# Substitutions in a minibinder against Imm1

The target is immunity protein Imm1 of a predicted polymorphic toxin system from Pseudonocardiaceae.

Target sequence: MGSLNAYYARDHAAEPVTLSTSADVAAFVERLRARSLETGPLLAQVYLTDDVHAQELSAGVDGDRGVLRYAGREWFEGVYSLGDEAGSDEALVYYYMDNDTEFPPNSQVSVDVVRRAVEEYLRTNGERPTGVRWQADR

Starting minibinder: GIEIGPDLSLDEAKEVLEKEYGFEVLLATEFKVGDDKVNIFVVKNKKTNALLIIIFRMSDDSVSVLERYLPPNLTDKEKKEFFEEFKEKLQ

Predicted complex (target, then binder):
Amino acid sequence: MGSLNAYYARDHAAEPVTLSTSADVAAFVERLRARSLETGPLLAQVYLTDDVHAQELSAGVDGDRGVLRYAGREWFEGVYSLGDEAGSDEALVYYYMDNDTEFPPNSQVSVDVVRRAVEEYLRTNGERPTGVRWQADR
Amino acid sequence: GIEIGPDLSLDEAKEVLEKEYGFEVLLATEFKVGDDKVNIFVVKNKKTNALLIIIFRMSDDSVSVLERYLPPNLTDKEKKEFFEEFKEKLQ
């Protein structure tokens, strides 16, 4: 089982959050959740420690909800989480280090889905989480 | 999101990214795919230090924009490797 480097705040550029266990993932997602109550929607980018070229899992958290994106080496044709309902036609916006990042209106899932997705991504050493319904973007 | 006009040169697009969006352009190139012009930039957001690759695909009267984050602590060699990989995959 490998490890992950996660980035969501400016100082993580020098020292990422390293995730090695399910407990690390749970703490990481809870930290995002707690911070999002103060700042609004936050987005983290999560990479394999051993192979930064392989794939990227984007994990966003906004209170009890969140979003996911999985992008393999292709980078252009990543897939997004598919939620049950959209409240509007407007894109959801999550912030990675204050960079606004758009997600499809119907991409929102529970924060528990986000946590389980990151746990599976860790356990499988970077495979696309299977506990998530996925959609291609427009 | 990032918006540009369909007729910009590489230097003009670079200037928009630097002056209007606050990016530092680290790598830039352009090439053609069929009738389309493609610009690829590796940029750093000067305020946040976030590292991105930005791709403009310009056809006759439209522009598509793709943005993807990169790990922020990549070396110069690794940034160039990502840049060349995307350049090859888009051709």

Every structure and every effect on binding described here is computed rather than measured.

## Round 1: P72->F + F86->M

Binder loop residue P72 rests on target Y7 and A13, and helical F86 on target W75 and F76. The variant scores below the starting design, which remains the working design. F72 reaches farther, to target Y96 and M97, while M86 keeps only F76. The extra reach may not repay the loss of proline's rigidity.

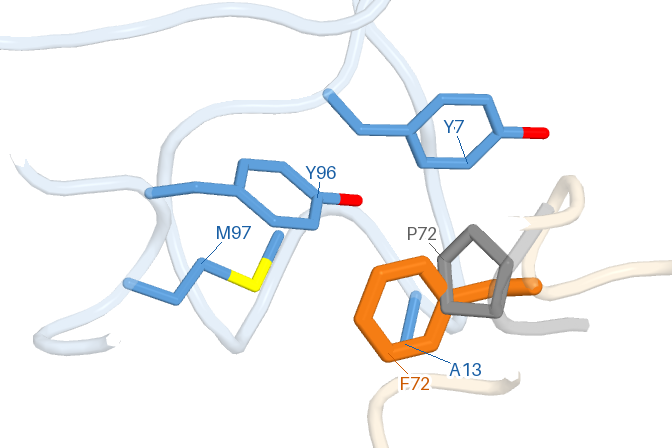
P72->F beside target Y7, A13, Y96 and M97, with the old side chain gray, the new one orange and target residues blue. Each close-up shows one of several predicted models, with close polar atoms joined by dashes; some don't hold up in repeat predictions, and the text doesn't count them.

## Round 2: N73->P + E85->M

In the binder, loop residue N73 hydrogen-bonds to target Y7, and helical E85 forms a salt bridge with target R73. Computed binding goes down sharply, and no reliable complex emerges. Neither replacement can supply the original polar interaction, and a third consecutive proline may strain the loop.

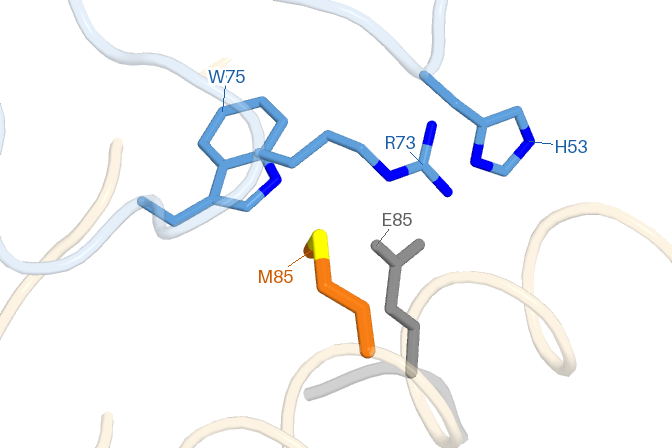
E85->M laid onto the earlier design's pose, near target H53, R73 and W75.

## Round 3: R68->Y + F82->T

R68, on the binder's fourth strand, touches target W75 and bonds to its backbone, close to the like-charged target R69. Binder F82 lies against target V52, H53 and W75. The pair is inferior by the score. Y68 bonds to the target backbone from W75 to E77, but T82 makes only a hydrogen bond to H53, and binder E85 loses its salt bridge. Those losses may outweigh the gains.

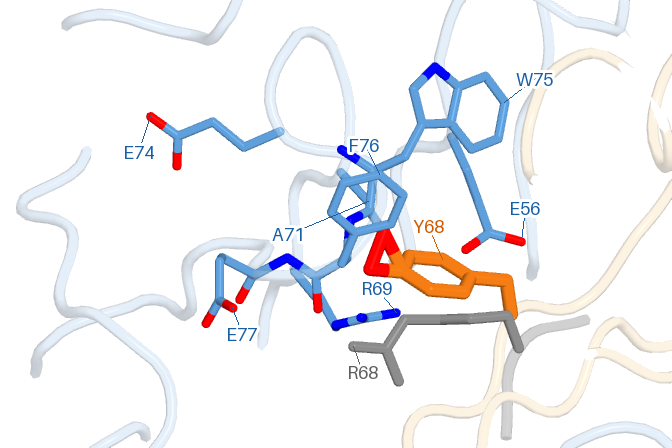
R68->Y among target E56, R69, A71, W75, F76 and E77.

## Round 4: K47->I + L74->N

Both binder positions lie in loops: K47 bonds through its backbone to target R10, and L74 leans on target V52. The variant is predicted to bind far worse and cannot be placed with confidence. Isoleucine could still make a backbone bond, so I suspect the polar asparagine facing a valine, though either could be responsible.

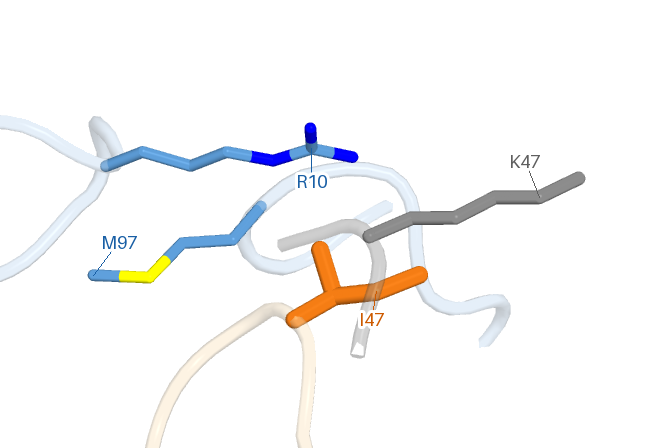
K47->I near target R10 and M97.

## Round 5: R68->N + P71->R

Binder R68 holds the target at W75, while loop residue P71 nestles against target Y47 and V52. These substitutions are predicted to destabilize the complex severely, leaving its geometry uncertain. Asparagine probably lacks arginine's reach, and a long, charged R71 seems ill suited to a snug hydrophobic site.

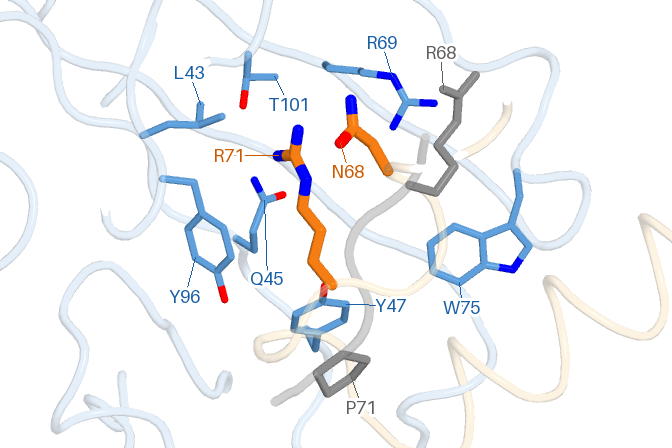
R68->N + P71->R laid onto the earlier design's pose, with target Q45, Y47, R69, W75 and Y96.

## Round 6: N45->Q + F82->V

N45, on the binder's second strand, hydrogen-bonds to target N99, and binder F82 covers target V52, H53 and W75. The score is essentially unchanged, and the working design stays. The glutamine keeps the N99 bond, while V82 touches only H53. Binder E78 moves onto target V52, perhaps compensating for the missing ring.

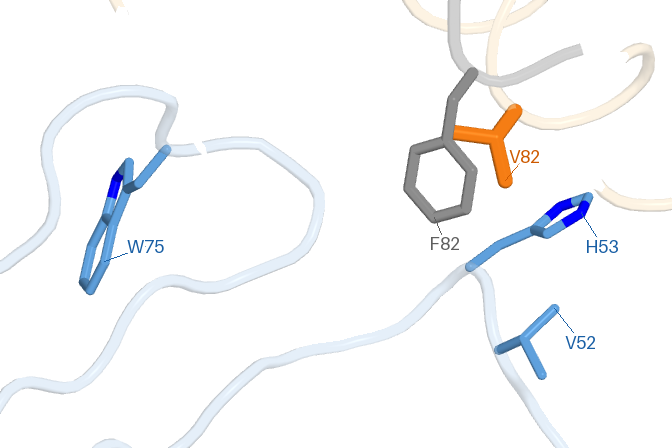
F82->V beside target V52, H53 and W75.

## Round 7: K47->F + P72->T

Binder K47 makes the backbone bond to target R10, and P72 sits on target Y7 and A13. Computed binding goes down. F47 merely grazes R10, and T72 gives up Y7 while touching M97 and bonding to the target backbone at H12 and A13. As in round 1, new contacts may be poor compensation for a looser loop.

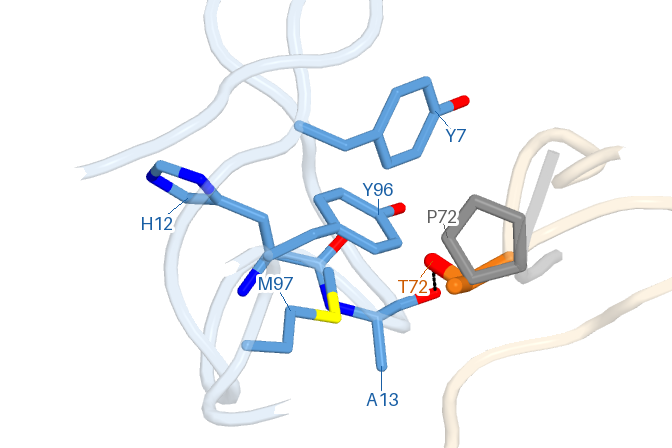
P72->T with target Y7, H12, A13 and M97.

## Round 8: P71->G + F86->Y

Binder P71 contacts target Y47 and V52, and F86 meets target W75 and F76. The variant scores far below the working design, with no trustworthy binding mode. Glycine removes both a packing surface and a backbone restraint, and tyrosine may push a hydroxyl into a nonpolar contact.

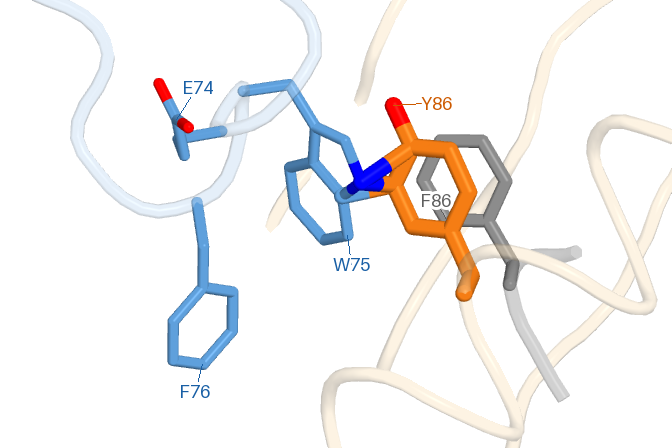
F86->Y near target E74, W75 and F76.

## Round 9: N73->S + F86->M

Binder N73 bonds to target Y7, and F86 lies on target W75 and F76. Predicted binding holds level, so neither substitution is kept. S73 preserves the Y7 bond, and M86 retains W75. Binder E85 loses its salt bridge as R68 gains one with target E56. Methionine seems tolerable at 86, which points toward P72->F as the problem in round 1.

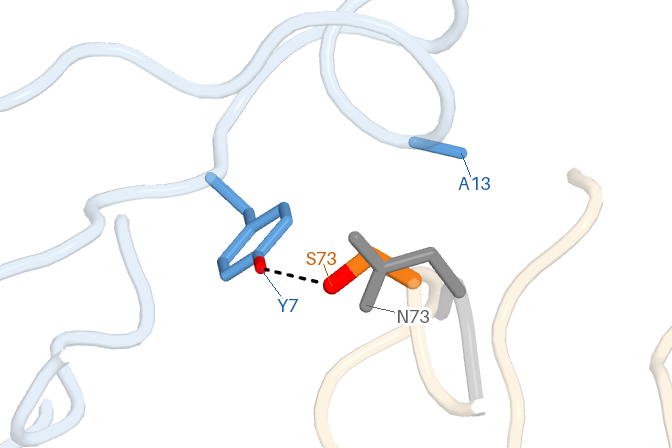
N73->S beside target Y7 and A13.

## Round 10: R68->E + P72->K

Binder R68 engages target W75 near R69, and P72 contacts target Y7 and A13. The variant is far inferior by the score and finds no convincing placement. Glutamate might complement target R69, but it would also approach the acidic E56, while lysine removes the loop's proline. Either could be costly.

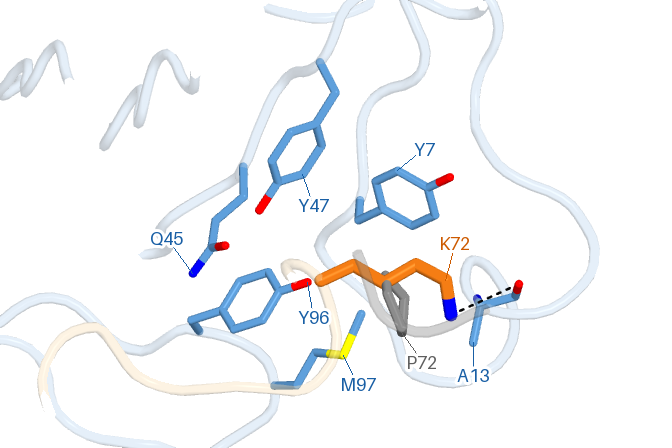
P72->K among target Y7, A13, Y47, Y96 and M97.

## Round 11: L52->Q + K89->N

L52, on the binder's third strand, has no persistent target contact, and helical K89 sits near the like-charged target R73. The pair is predicted to stabilize the complex and becomes the working design. N89 bonds to the backbone of R73, binder Q52 brushes target N99, and binder R68 pairs with target E56. Relief of charge repulsion is plausible, although the glutamine may contribute too.

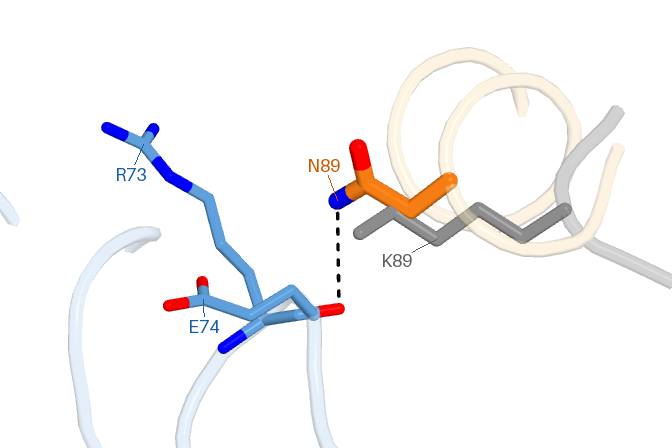
K89->N next to target R73 and E74.

## Round 12: K47->T + F82->Y

Binder K47 now only skims target R10, and F82 rests on target V52 and H53. Computed binding hardly moves, and the working design is retained. T47 stays peripheral, while Y82 keeps the packing and adds a bond to the V52 backbone. Binder N89 loses its bond to target R73, perhaps cancelling that gain.

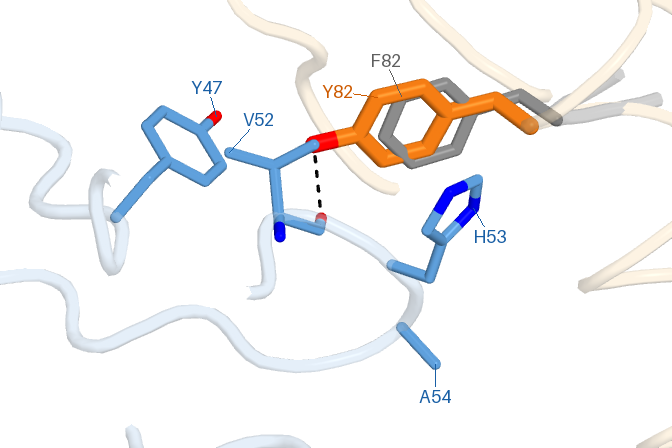
F82->Y with target Y47, V52, H53 and A54.

## Round 13: N45->K + E67->R

Binder N45 bonds to target N99, while E67, on the fourth strand, makes only glancing contact with target R69 and F76. The variant scores above the working design and replaces it. R67 hydrogen-bonds to target N99 and the D100 backbone, and K45 lies lightly against D98 and N99. Binder G1 also bonds to D100. Both substitutions add positive charge near these aspartates, which probably helps.

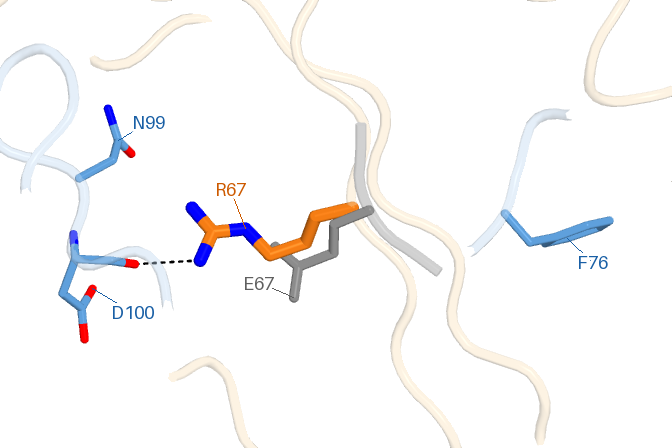
E67->R with target F76, N99 and D100.

## Round 14: L66->F + F86->S

At this stage binder strand residue L66 touches target E77, and F86 touches target W75. The variant is predicted to bind worse. F66 contacts both F76 and E77, but S86 scarcely reaches F76, and binder T48 comes away from target M97. Serine is probably too small and polar for a site that accepts methionine.

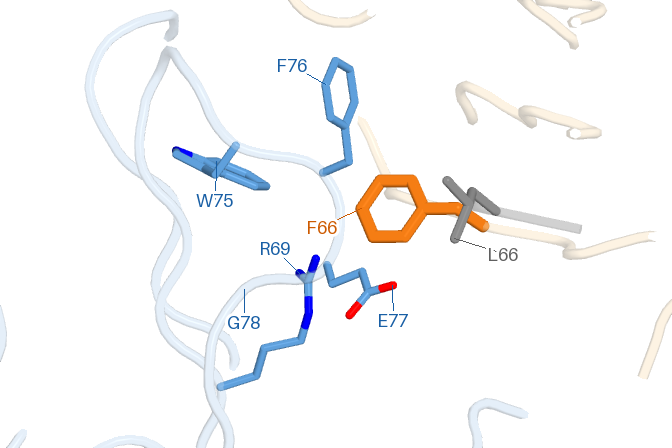
L66->F near target W75, F76 and E77.

## Round 15: Y69->M + E81->L

Y69, on the binder's fourth strand, packs against target Q45, Y96 and N99, bonding to T101 and, through its backbone, to Y47. Helical E81 just reaches target H53. The substitutions are predicted to destabilize the complex. M69 keeps the packing partners but neither hydrogen bond, while L81 settles on H53. Hydrophobic bulk alone seems an inadequate replacement for this tyrosine.

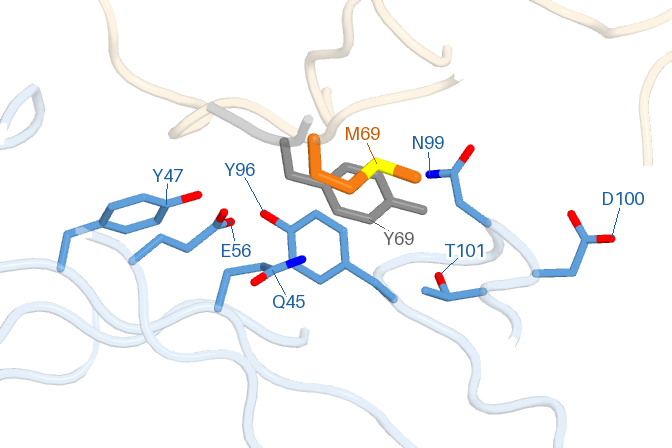
Y69->M among target Q45, Y47, Y96, N99 and T101.

## Round 16: S64->K + N73->D

Binder strand residue S64 makes no lasting target contact, and N73 bonds to target Y7. Computed binding goes up, and this becomes the working design. D73 keeps the bond and also packs against Y7, while K64 stays off the interface. Binder I53, I55 and R68 gain contact with target F76 as packing on W75 recedes. A carboxylate may accept the tyrosine's hydrogen bond more strongly, but the contacts do not reveal which substitution matters.

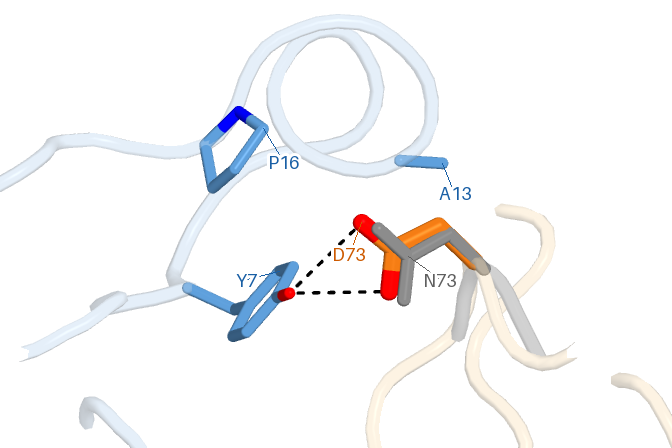
N73->D beside target Y7, A13 and P16.

## Round 17: R67->E + L90->Y

Binder R67 bonds to target N99 and the D100 backbone, whereas helical L90 has no regular partner on the target. The variant scores below the working design and is set aside. E67 loses both bonds and only grazes target R69, while Y90 stays uninvolved. Binder G1 and K45 also lose their contacts with the target aspartates. This supports a role for arginine in round 13, though the tyrosine could act indirectly.

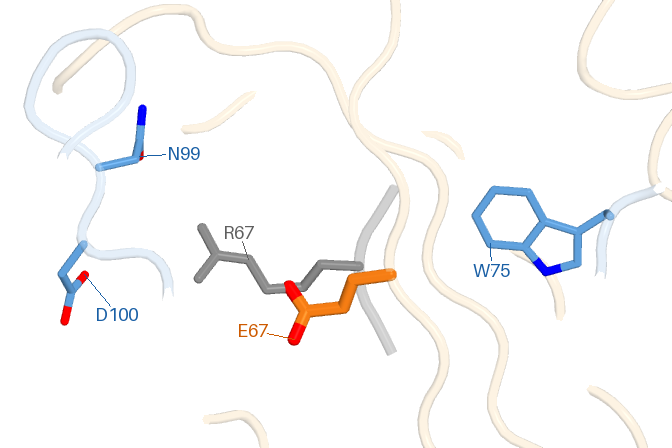
R67->E with target W75, N99 and D100.

## The final design

The best design comes from round 16 and carries N45->K + L52->Q + S64->K + E67->R + N73->D + K89->N. It is predicted to bind far better than the start, with a confidently modelled interface.

Final sequence: GIEIGPDLSLDEAKEVLEKEYGFEVLLATEFKVGDDKVNIFVVKKKKTNALQIIIFRMSDDSVKVLRRYLPPDLTDKEKKEFFEEFKENLQ

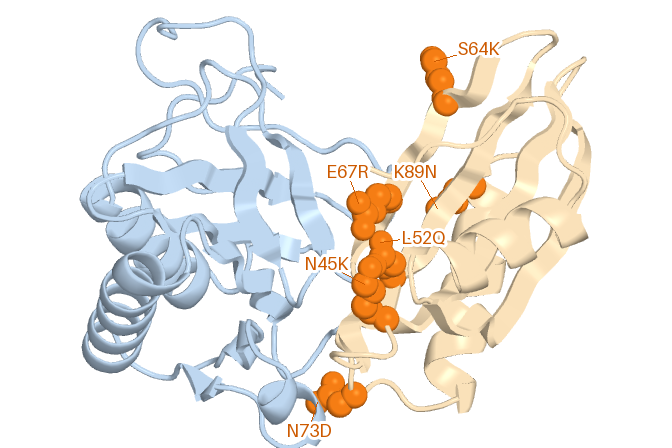
The final complex, with the target pale blue, the binder pale orange and side chains that differ from the start as orange spheres.

## What this target wants

Because substitutions came in pairs, individual preferences are inferences. The predictions favor an interface built on the binder's fourth strand and the following loop. Arginine at 67 reaches target N99 and D100, arginine at 68 pairs with E56 and grips the backbone at G72 and W75, and tyrosine at 69 combines packing with a bond to T101. Prolines at 71 and 72 fit against target Y7, A13, Y47 and V52. Position 73 suits a small hydrogen-bonding residue facing target Y7, with aspartate in the best design, and leucine at 74 covers target V52.

Around this core, the predictions favor hydrophobic binder residues at 53, 55, 66 and 86 against target F76, positive charge near target D98 and D100, and a neutral residue at 89 beside target R73. Binder position 82 is more forgiving, accepting valine or tyrosine in the pairs tried.

They argue against replacing either proline or R68, introducing proline at 73, putting acid at 67, removing the tyrosine at 69, or making 74 or 86 polar. Extra contacts offer no assurance of better computed binding when they come at the expense of this core.